The target is the mannose-specific EIIAB component of a PTS system from the Terrabacteria group, or possibly one domain of it: MRKIVVASHSLLAQGFKDTLEFLTGKSDAVTAVCAYVNDNGEGLDAAVEAALSGTDEVVVLTDALGGSVNQRFSRFASDRIHVIAGVNLPLAMTVALARPDEKLDFDALVDEARQQIVYVNGASSAECEDDE

Our starting design is a helical minibinder of 76 residues: RSRKEDAAFFARRMRKFFENRRVRAFLDELIRALERGPESELKAIIRRFARRAERFRSHRRSLRFVFKQLDRIANQ

Predicted complex (target, then binder):
């Protein structure tokens, strides 16, 4: 069994959760941890502990690398708890749709996700190649 | 929901991310095939449309991503 957590400053993680529900129609695909909402971070340690509780494998997708949310989760990185910073929608979708028994190659997943961040003005254009 | 129904649902929602008329029409054809085909043909339908999706050069990366996810759904 694999648990998927998206964690962020403010409501970014909720946006990922809502978007994944929109795309899949499944309400429990991910757990969202939204820090610094209605407090100054006082509840974050408890939320981290709750999100990581149990014996299931956990994949944690955080916002900014080195930010407080990323750091709090990264302290628990282990063979069971996998932490990835800098989440984007393609990464979240891939992890959420992976089979529970699928062994994830996290370096490959990160490489694939990074390829979905493109400066469109600088990208090679297929000007009129989609005329069909 | 069946795998077929999940795949069609996902494709229908992902269709909203595309503005190009030909890509949208292609995805409409895929959605209809997923909805009308038997469950036993689900993977074959996905593979057939994935090969056709390569024709859309300016959308190749995004369509490959969509079909990768459809394959995951079909193998749930």
């Amino acid at each position: 069994m694999r648990k998927i957590v998206v964690a962020s400053h403010s409501l970014l993680a909720q946006g990922f959760k809502d978007t994944l529900e929109f795309l899949t129609g499944k309400s429990d695909a991910v757990t969202a941890v939204c820090a610094y909402v209605n407090d100054n971070g006082e509840g974050l340690d408890a939320a981290v502990e709750a999100a990581l509780s149990g014996t299931d494998e956990v994949v944690v997708l955080t916002d900014a690398l080195g930010g407080s949310v990323n750091q709090r989760f990264s302290r628990f990185a282990s063979d069971r708890i996998h932490v990835i910073a800098g989440v984007n929608l393609p990464l979240a979708m891939t992890v959420a749709l992976a089979r529970p028994d699928e062994k994830l190659d996290f370096d490959a997943l990160v490489d694939e996700a990074r390829q979905q961040i493109v400066y469109v003005n600088g990208a090679s254009s297929a000007e009129c190649e989609d005329d069909e | 929901r069946s795998r077929k129904e999940d795949a069609a649902f996902f494709a229908r929602r992902m269709r909203k991310f595309f503005e190009n008329r030909r890509v949208r029409a292609f995805l409409d054809e895929l959605i209809r095939a997923l909805e009308r085909g038997p469950e036993s043909e689900l993977k074959a339908i996905i593979r057939r449309f994935a090969r056709r999706a390569e024709r859309f050069r300016s959308h190749r990366r995004s369509l490959r991503f969509v079909f990768k996810q459809l394959d995951r759904i079909a193998n749930q």

The site on the target has a hydrophobic patch, formed by Phe22, Leu23, Pro90, Met93 and Leu97, which faces the binder's first and fourth helices. Around it lie charged residues, including Lys26, Arg99, Glu102 and Glu112. The target's acidic tail, from Glu127 to Glu132, lies beside the binder's second helix and the loop leading into its fourth.

All the structures and effects we will see come from computation, not experiment. Throughout, substituted residues belong to the binder, and the residues they touch belong to the target.

## Positions 69 and 73

We begin in the fourth helix, changing Gln69 to Met and Ile73 to Ser. Both original residues rest on Leu97, and the glutamine also hydrogen-bonds to Thr94.

For this mutant, predicted binding stays about the same. Met69 lies across Met93, Thr94 and Leu97, while Ser73 loses touch with the target. The methionine's hydrophobic contact may offset what is given up.

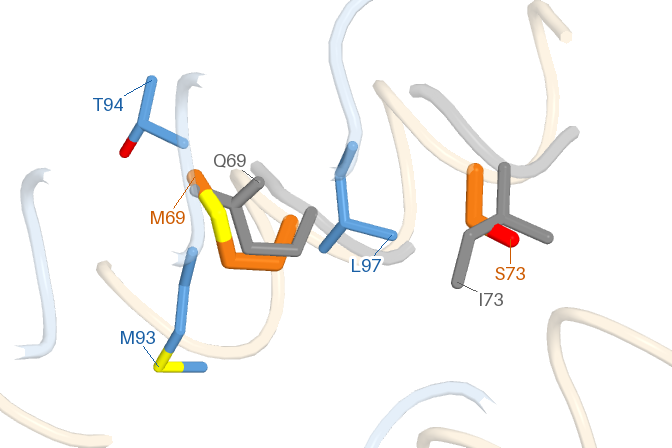
Gln69 to Met and Ile73 to Ser beside target Met93, Thr94 and Leu97, with old side chains gray, new ones orange and target residues blue. The close-ups each come from a single predicted structure, whose polar contacts are dashed; the text counts only contacts that most of the models share.

## Positions 9 and 65

Next come Phe9 to Tyr and Phe65 to Leu. Phe9, in the first helix, covers Leu23, Thr24 and Gly25, while Phe65, in the fourth, sits against Pro90 and Met93.

Against the target, this mutant is predicted to perform worse than the best design so far, still our starting one. No reliable pose emerges, so we cannot inspect new contacts. Either an added hydroxyl or a lost ring could disturb the fit.

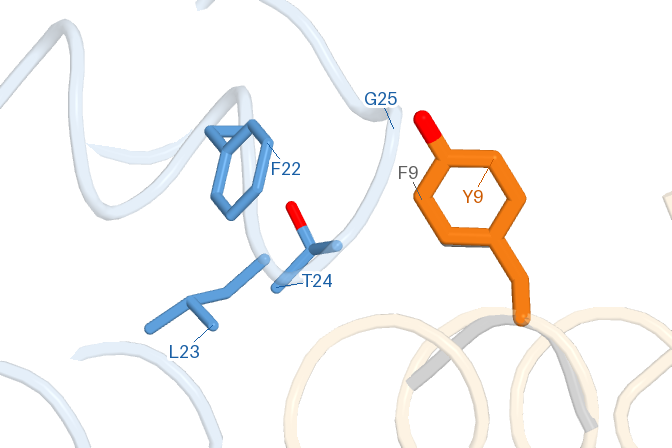
Phe9 to Tyr, with target Phe22, Leu23, Thr24 and Gly25.

## Positions 13 and 65

Now we change Arg13 to Ala and Phe65 to Ile. Arg13, in the first helix, lies along Phe22 and Leu23 and hydrogen-bonds to the Phe22 backbone. Phe65 touches Pro90 and Met93.

This binder is expected to bind more weakly than the best design so far, and its placement is uncertain. Both side chains shrink, which may leave the hydrophobic patch poorly covered.

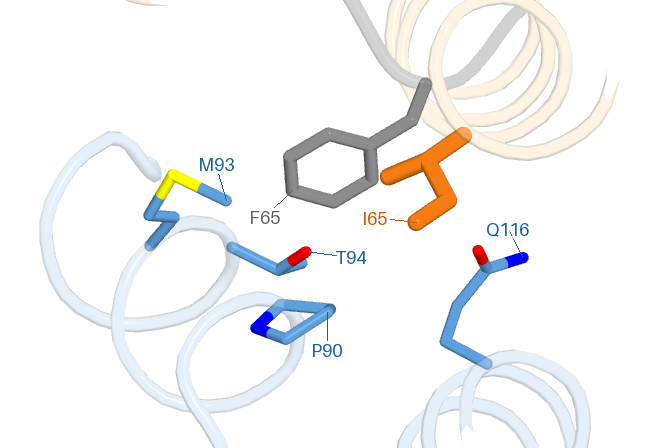
Phe65 to Ile, with target Pro90, Met93, Thr94 and Gln116.

## Positions 22 and 56

Turning to the acidic tail, we have Arg22 to Ser and Phe56 to Arg. Arg22, in the second helix, hydrogen-bonds to the backbone of Asp130 and Glu132. Phe56, in a loop, leans on Asp130.

It would seem that these substitutions leave predicted affinity about where it was. Neither new residue keeps a lasting contact, and the binder's Arg55 lets go of Glu132. These tail contacts apparently contribute little here.

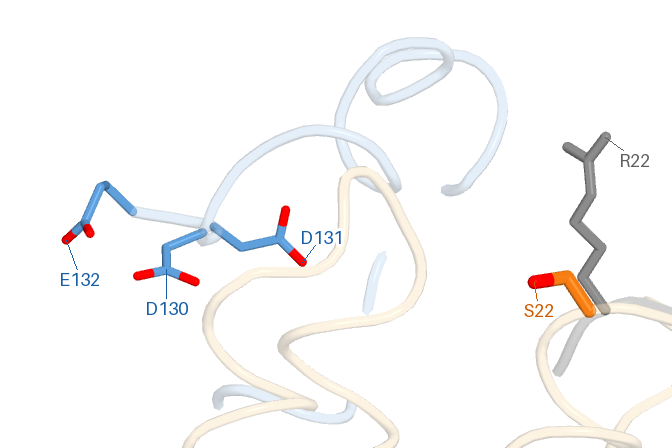
Arg22 to Ser, with target Asp130, Asp131 and Glu132.

## Positions 17, 55 and 65

This mutant combines Phe17 to Tyr, Arg55 to Gln and Phe65 to Gln. Phe17, in the first helix, touches Leu23, and Arg55, in the third, forms a salt bridge with Glu132. Phe65 covers Pro90 and Met93.

Predicted binding worsens, and the pose is unreliable. A polar amide seems ill suited to proline and methionine, though the other substitutions may contribute.

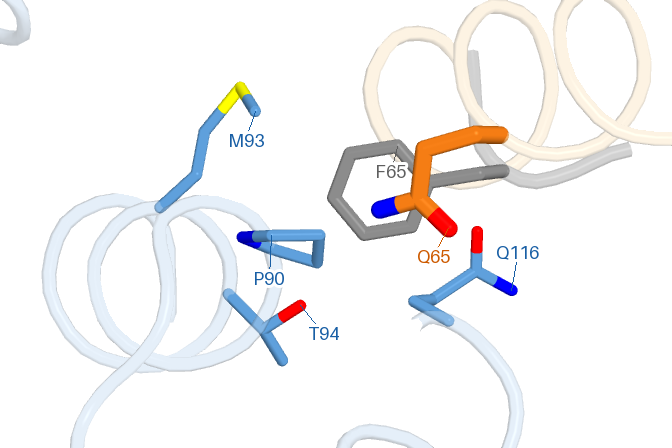
Phe65 to Gln, with target Pro90, Met93, Thr94 and Gln116.

## Positions 57 and 58

In the loop before the fourth helix, we change Arg57 to Pro and Ser58 to Gly. Both hydrogen-bond to Asp130 through their backbones, and the serine also uses its hydroxyl.

Modelled binding persists essentially unchanged. Pro57 only grazes Glu127, Gly58 has no lasting partner, and the binder's Arg55 again releases Glu132. Perhaps hydrogen bonds to an exposed tail offer little that water cannot replace.

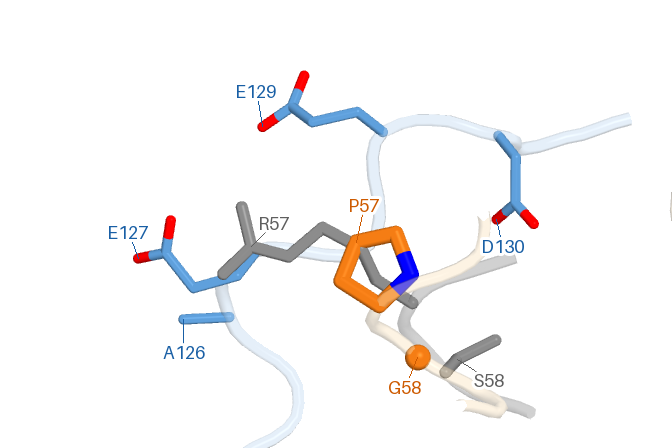
Arg57 to Pro and Ser58 to Gly, with target Ala126, Glu127, Glu129 and Asp130.

## Positions 9 and 55

Here we change Phe9 to Ser and Arg55 to Ser. The phenylalanine covers Leu23 through Gly25, and the arginine pairs with Glu132.

The mutant is predicted to perform worse than the best design so far, with no trustworthy pose. Other mutants have lost that salt bridge without apparent cost, so suspicion falls on the missing ring, although nothing isolates it.

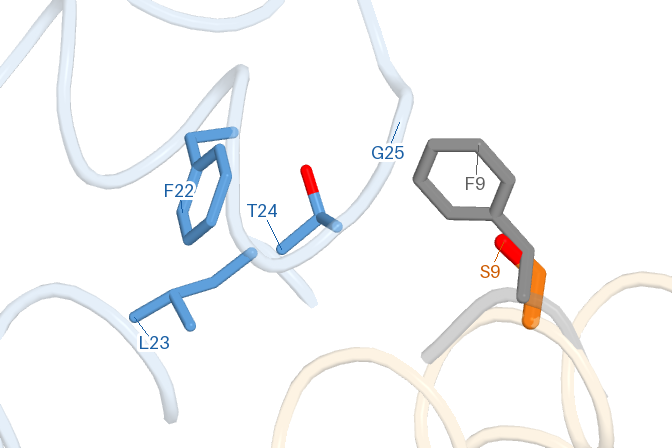
Phe9 to Ser, with target Phe22, Leu23, Thr24 and Gly25.

## Positions 10, 69 and 73

Consider Phe10 to Ala, Gln69 to Met and Ile73 to Leu. Phe10, in the first helix, reaches Leu23, Met93 and Leu97. The other two rest on Leu97, with Gln69 also hydrogen-bonded to Thr94.

This binder is expected to bind about as strongly as the best design so far. Ala10 just brushes Leu23, but Met69 spans Met93, Thr94 and Leu97, and Leu73 stays against Leu97. The methionine may cover some of the surface the ring vacates.

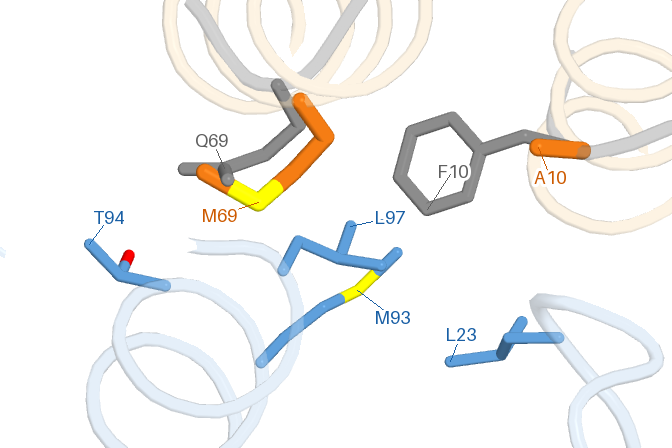
Phe10 to Ala and Gln69 to Met, with target Leu23, Met93, Thr94 and Leu97.

## Positions 1, 22 and 65

Now take Arg1 to Leu, Arg22 to Leu and Phe65 to Tyr. Arg1 hydrogen-bonds to the backbone of Thr24, and Arg22 to that of the tail. Phe65 lies on Pro90 and Met93.

These substitutions appear to leave predicted affinity far lower, and no dependable pose is found. Leucine cannot supply arginine's side-chain hydrogen bonds, and the tyrosine's hydroxyl may not fit, but we cannot separate these effects.

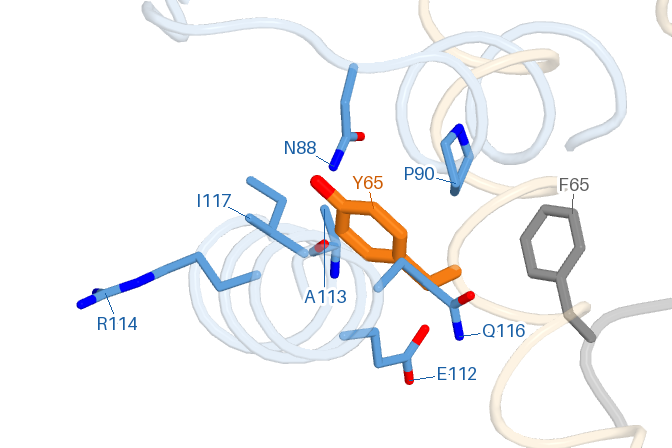
Phe65 to Tyr, laid onto the earlier design's pose, with target Asn88, Pro90, Glu112 and Gln116 among the residues drawn.

## Positions 13 and 17

Back in the first helix, we change Arg13 to Gln and Phe17 to Tyr. Both touch Leu23, and Arg13 also lies against Phe22 and hydrogen-bonds to its backbone.

Predicted binding holds. Gln13 reproduces the arginine's contacts, and Tyr17 remains against Leu23. Position 13 therefore seems able to work without a positive charge.

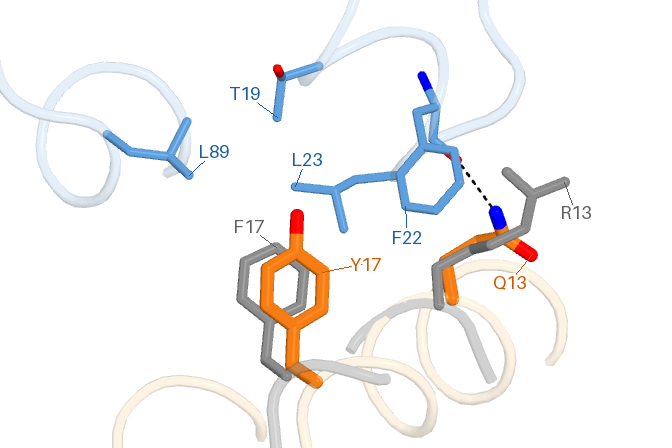
Arg13 to Gln and Phe17 to Tyr, with target Thr19, Phe22, Leu23 and Leu89.

## Positions 66 and 75

In the fourth helix, we change Val66 to Trp and Asn75 to Gln. The valine makes no lasting contact with the target, and the asparagine rests against Arg99.

For this mutant, predicted binding improves greatly, and it becomes the best design so far. Trp66 reaches Leu23 and Met93, Gln75 adds a hydrogen bond to Arg99, and the binder's Phe65 now also touches Gln116. The large indole plausibly fills hydrophobic space that valine cannot reach, though the glutamine may share the credit.

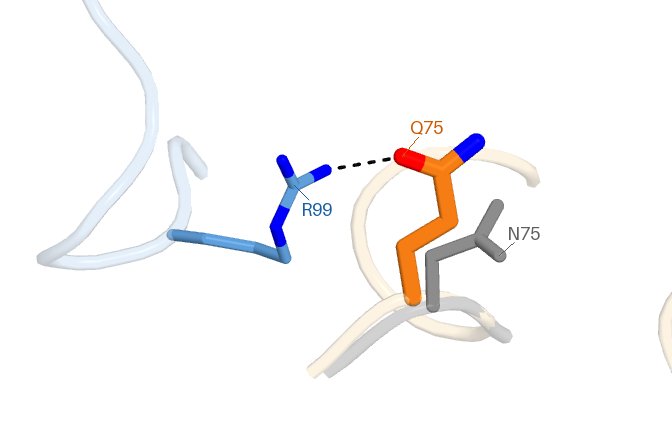
Asn75 to Gln, with target Arg99.

## Positions 13, 17 and 65

On this new background come Arg13 to Trp, Phe17 to Ile and Phe65 to Val. Arg13 holds Phe22 and Leu23, Phe17 touches Leu23, and Phe65 meets Pro90, Met93 and Gln116.

This mutant is predicted to perform far worse than the best design so far, and it cannot be placed reliably. All the new residues are hydrophobic, so shape and hydrogen bonding probably matter as well as greasiness.

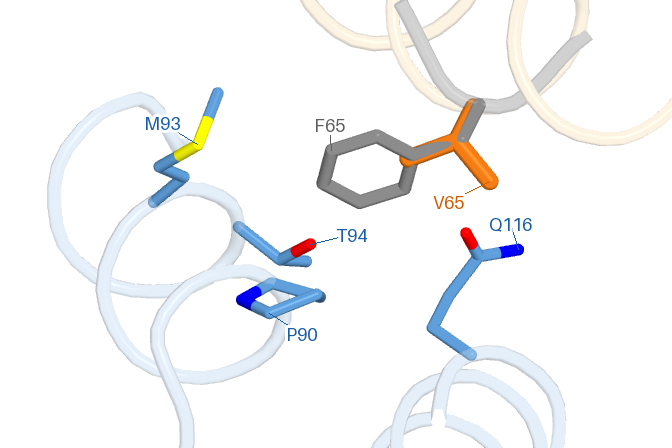
Phe65 to Val, laid onto the earlier design's pose, with target Pro90, Met93, Thr94 and Gln116.

## Positions 14 and 20

Next are Met14 to Trp and Asn20 to Phe. Met14, in the first helix, now only skims Leu23, and Asn20, in the following loop, has no regular partner.

This binder is expected to bind more weakly than the best design so far. Trp14 likewise skims Leu23, and Phe20 just reaches Glu132. The added bulk gains almost no interface, but the contacts do not explain the decline.

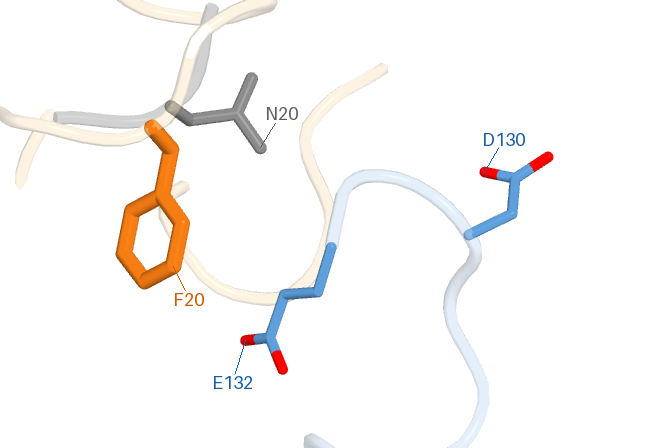
Asn20 to Phe, with target Asp130 and Glu132.

## Positions 58, 59 and 76

We now change Ser58 to Tyr, His59 to Asn and Gln76 to Arg. In the current model, Ser58 grazes Cys128 and His59, starting the fourth helix, has no stable contact. The terminal Gln76 touches Arg99 and hydrogen-bonds to the Leu97 backbone.

It would seem that these substitutions leave predicted affinity higher, and we carry them all forward. Tyr58 lies along Ser125, Ala126 and Glu127, and both its backbone and Asn59 hydrogen-bond to Asp130. Arg76 engages the backbone of Leu97 and Ala98. The gain could come from a better-seated tail, the arginine's longer reach, or both.

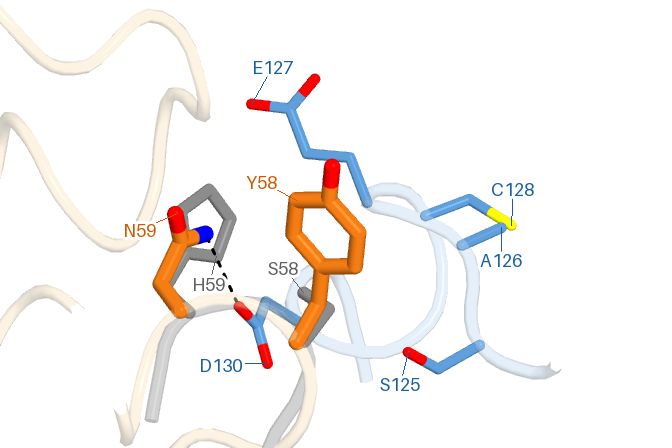
Ser58 to Tyr and His59 to Asn, with target Ser125 through Cys128 and Asp130.

## Positions 13 and 66

This mutant pairs Arg13 to Asn with Trp66 to Phe. Arg13 hydrogen-bonds to the Phe22 backbone and lies against Phe22 and Leu23, while Trp66 touches Leu23 and Met93.

Predicted binding worsens sharply. Asn13 stays against both residues but loses the hydrogen bond, and Phe66 makes no lasting contact. Each may be too short for its job, and we cannot say which costs more.

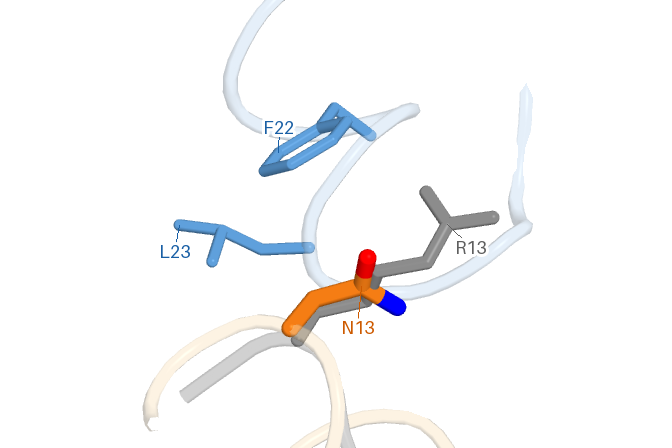
Arg13 to Asn, with target Phe22 and Leu23.

## Positions 13, 57 and 59

Now come Arg13 to Gln, Arg57 to Gln and Asn59 to Gly. Arg13 holds Phe22 and Leu23, while Asn59 and the backbone of Arg57 hydrogen-bond to Asp130.

For this mutant, modelled binding deteriorates. Gln13 again preserves the arginine's contacts, but Gln57 only brushes the tail, Gly59 disengages, and the binder's Arg22 loses its hold on Asp130 and Asp131. The loosened tail is the likelier cause, suggesting that it matters more in this design than at the start.

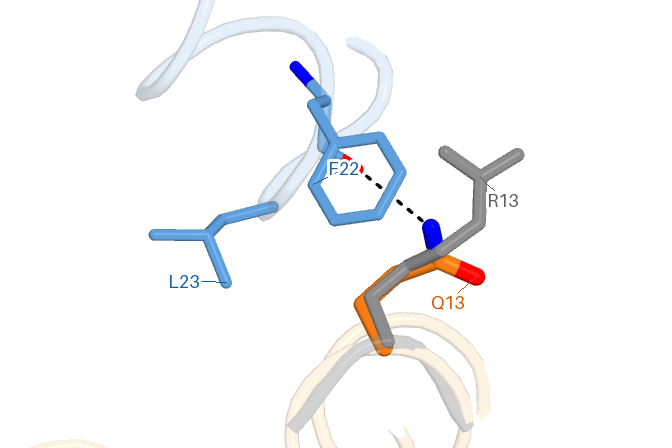
Arg13 to Gln, with target Phe22 and Leu23.

## Positions 1 and 61

Here we change Arg1 to Thr and Arg61 to Ala. Arg1 hydrogen-bonds to the Thr24 backbone but sits near the like-charged Lys26. Arg61, in the fourth helix, hydrogen-bonds to the Gln115 backbone.

The mutant is predicted to perform on par with the best design so far. Thr1 lightly touches Lys26, and Ala61 falls out of contact. These hydrogen bonds may be worth little, or relief from charge repulsion may offset their loss.

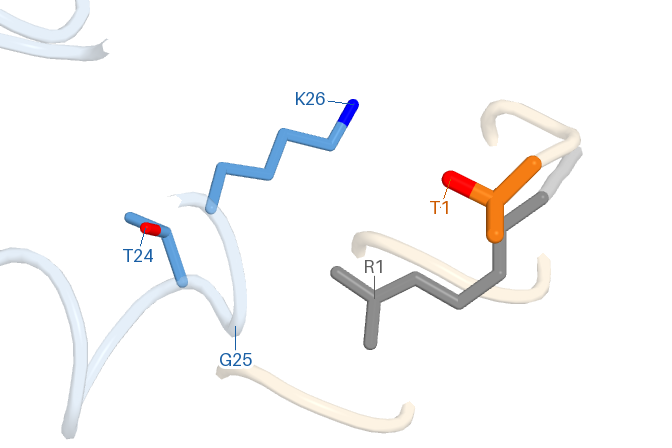
Arg1 to Thr, with target Thr24, Gly25 and Lys26.

## Positions 20 and 41

Consider Asn20 to Phe with Glu41 to Ala. In the current design, Asn20 hydrogen-bonds to Glu127 and Asp131. Glu41, in the third helix, has no target partner.

This binder is expected to bind more strongly, and it becomes the best design so far. Phe20 nestles against Cys128, Asp131 and Glu132, and the binder's Arg21, Arg22 and Arg57 gain tail contacts. Ala41 stays out of contact, though removing a negative charge could help with an acidic partner. Phe20 appeared earlier in a losing mutant, so any benefit may depend on Tyr58 and Asn59, or may have been masked by Trp14.

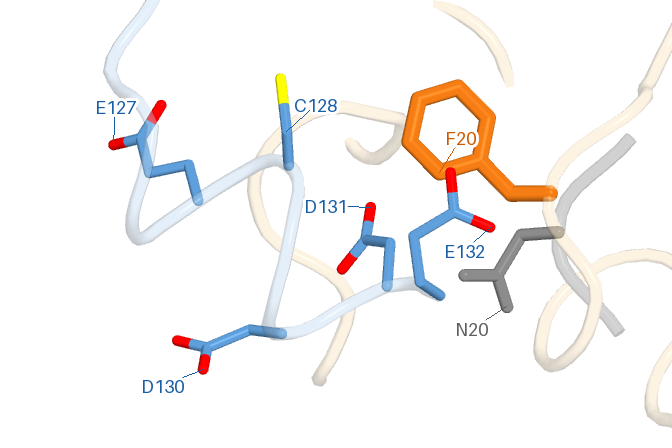
Asn20 to Phe, with target Glu127, Cys128, Asp130, Asp131 and Glu132.

## What this target wants

That mutant is the overall best, with a confidently modelled interface and predicted binding far better than at the start: RSRKEDAAFFARRMRKFFEFRRVRAFLDELIRALERGPESALKAIIRRFARRAERFRYNRRSLRFWFKQLDRIAQR

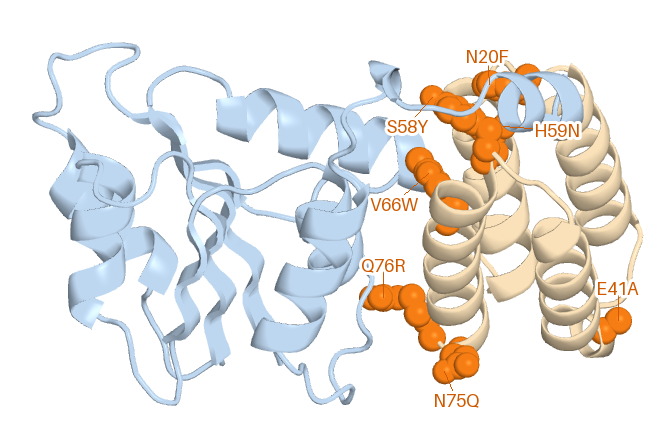
The whole final complex, with the target pale blue, the binder pale orange and side chains that differ from the start as orange spheres.

It carries Asn20 to Phe, Glu41 to Ala, Ser58 to Tyr, His59 to Asn, Val66 to Trp, Asn75 to Gln and Gln76 to Arg. These arrived in groups, so their individual contributions remain inferences.

The predictions favor aromatic cover for the target's hydrophobic patch, with the binder's Phe9 over Leu23, Phe65 on Pro90 and Met93, and Trp66 reaching Leu23 and Met93. Binder position 13 seems to need a long hydrogen-bond donor, arginine or glutamine, for the target's Phe22 backbone. At the rim, the binder's Gln75 and Arg76 supply polar contacts to target Arg99 and the backbone of Leu97 and Ala98.

For the acidic tail, the predictions favor rings at binder positions 20 and 58, asparagine at 59 and arginines nearby. The exact partners shift between models, with Asn59 ending up on target Asp131, so those details are less certain.

Binder positions 1, 10, 61, 69 and 73 look more forgiving. The predictions argue against replacing Phe9 or Phe65, even with tyrosine, against shrinking Trp66, against alanine, asparagine or tryptophan at position 13, and against stripping the loop's hydrogen bonds once it holds the tail.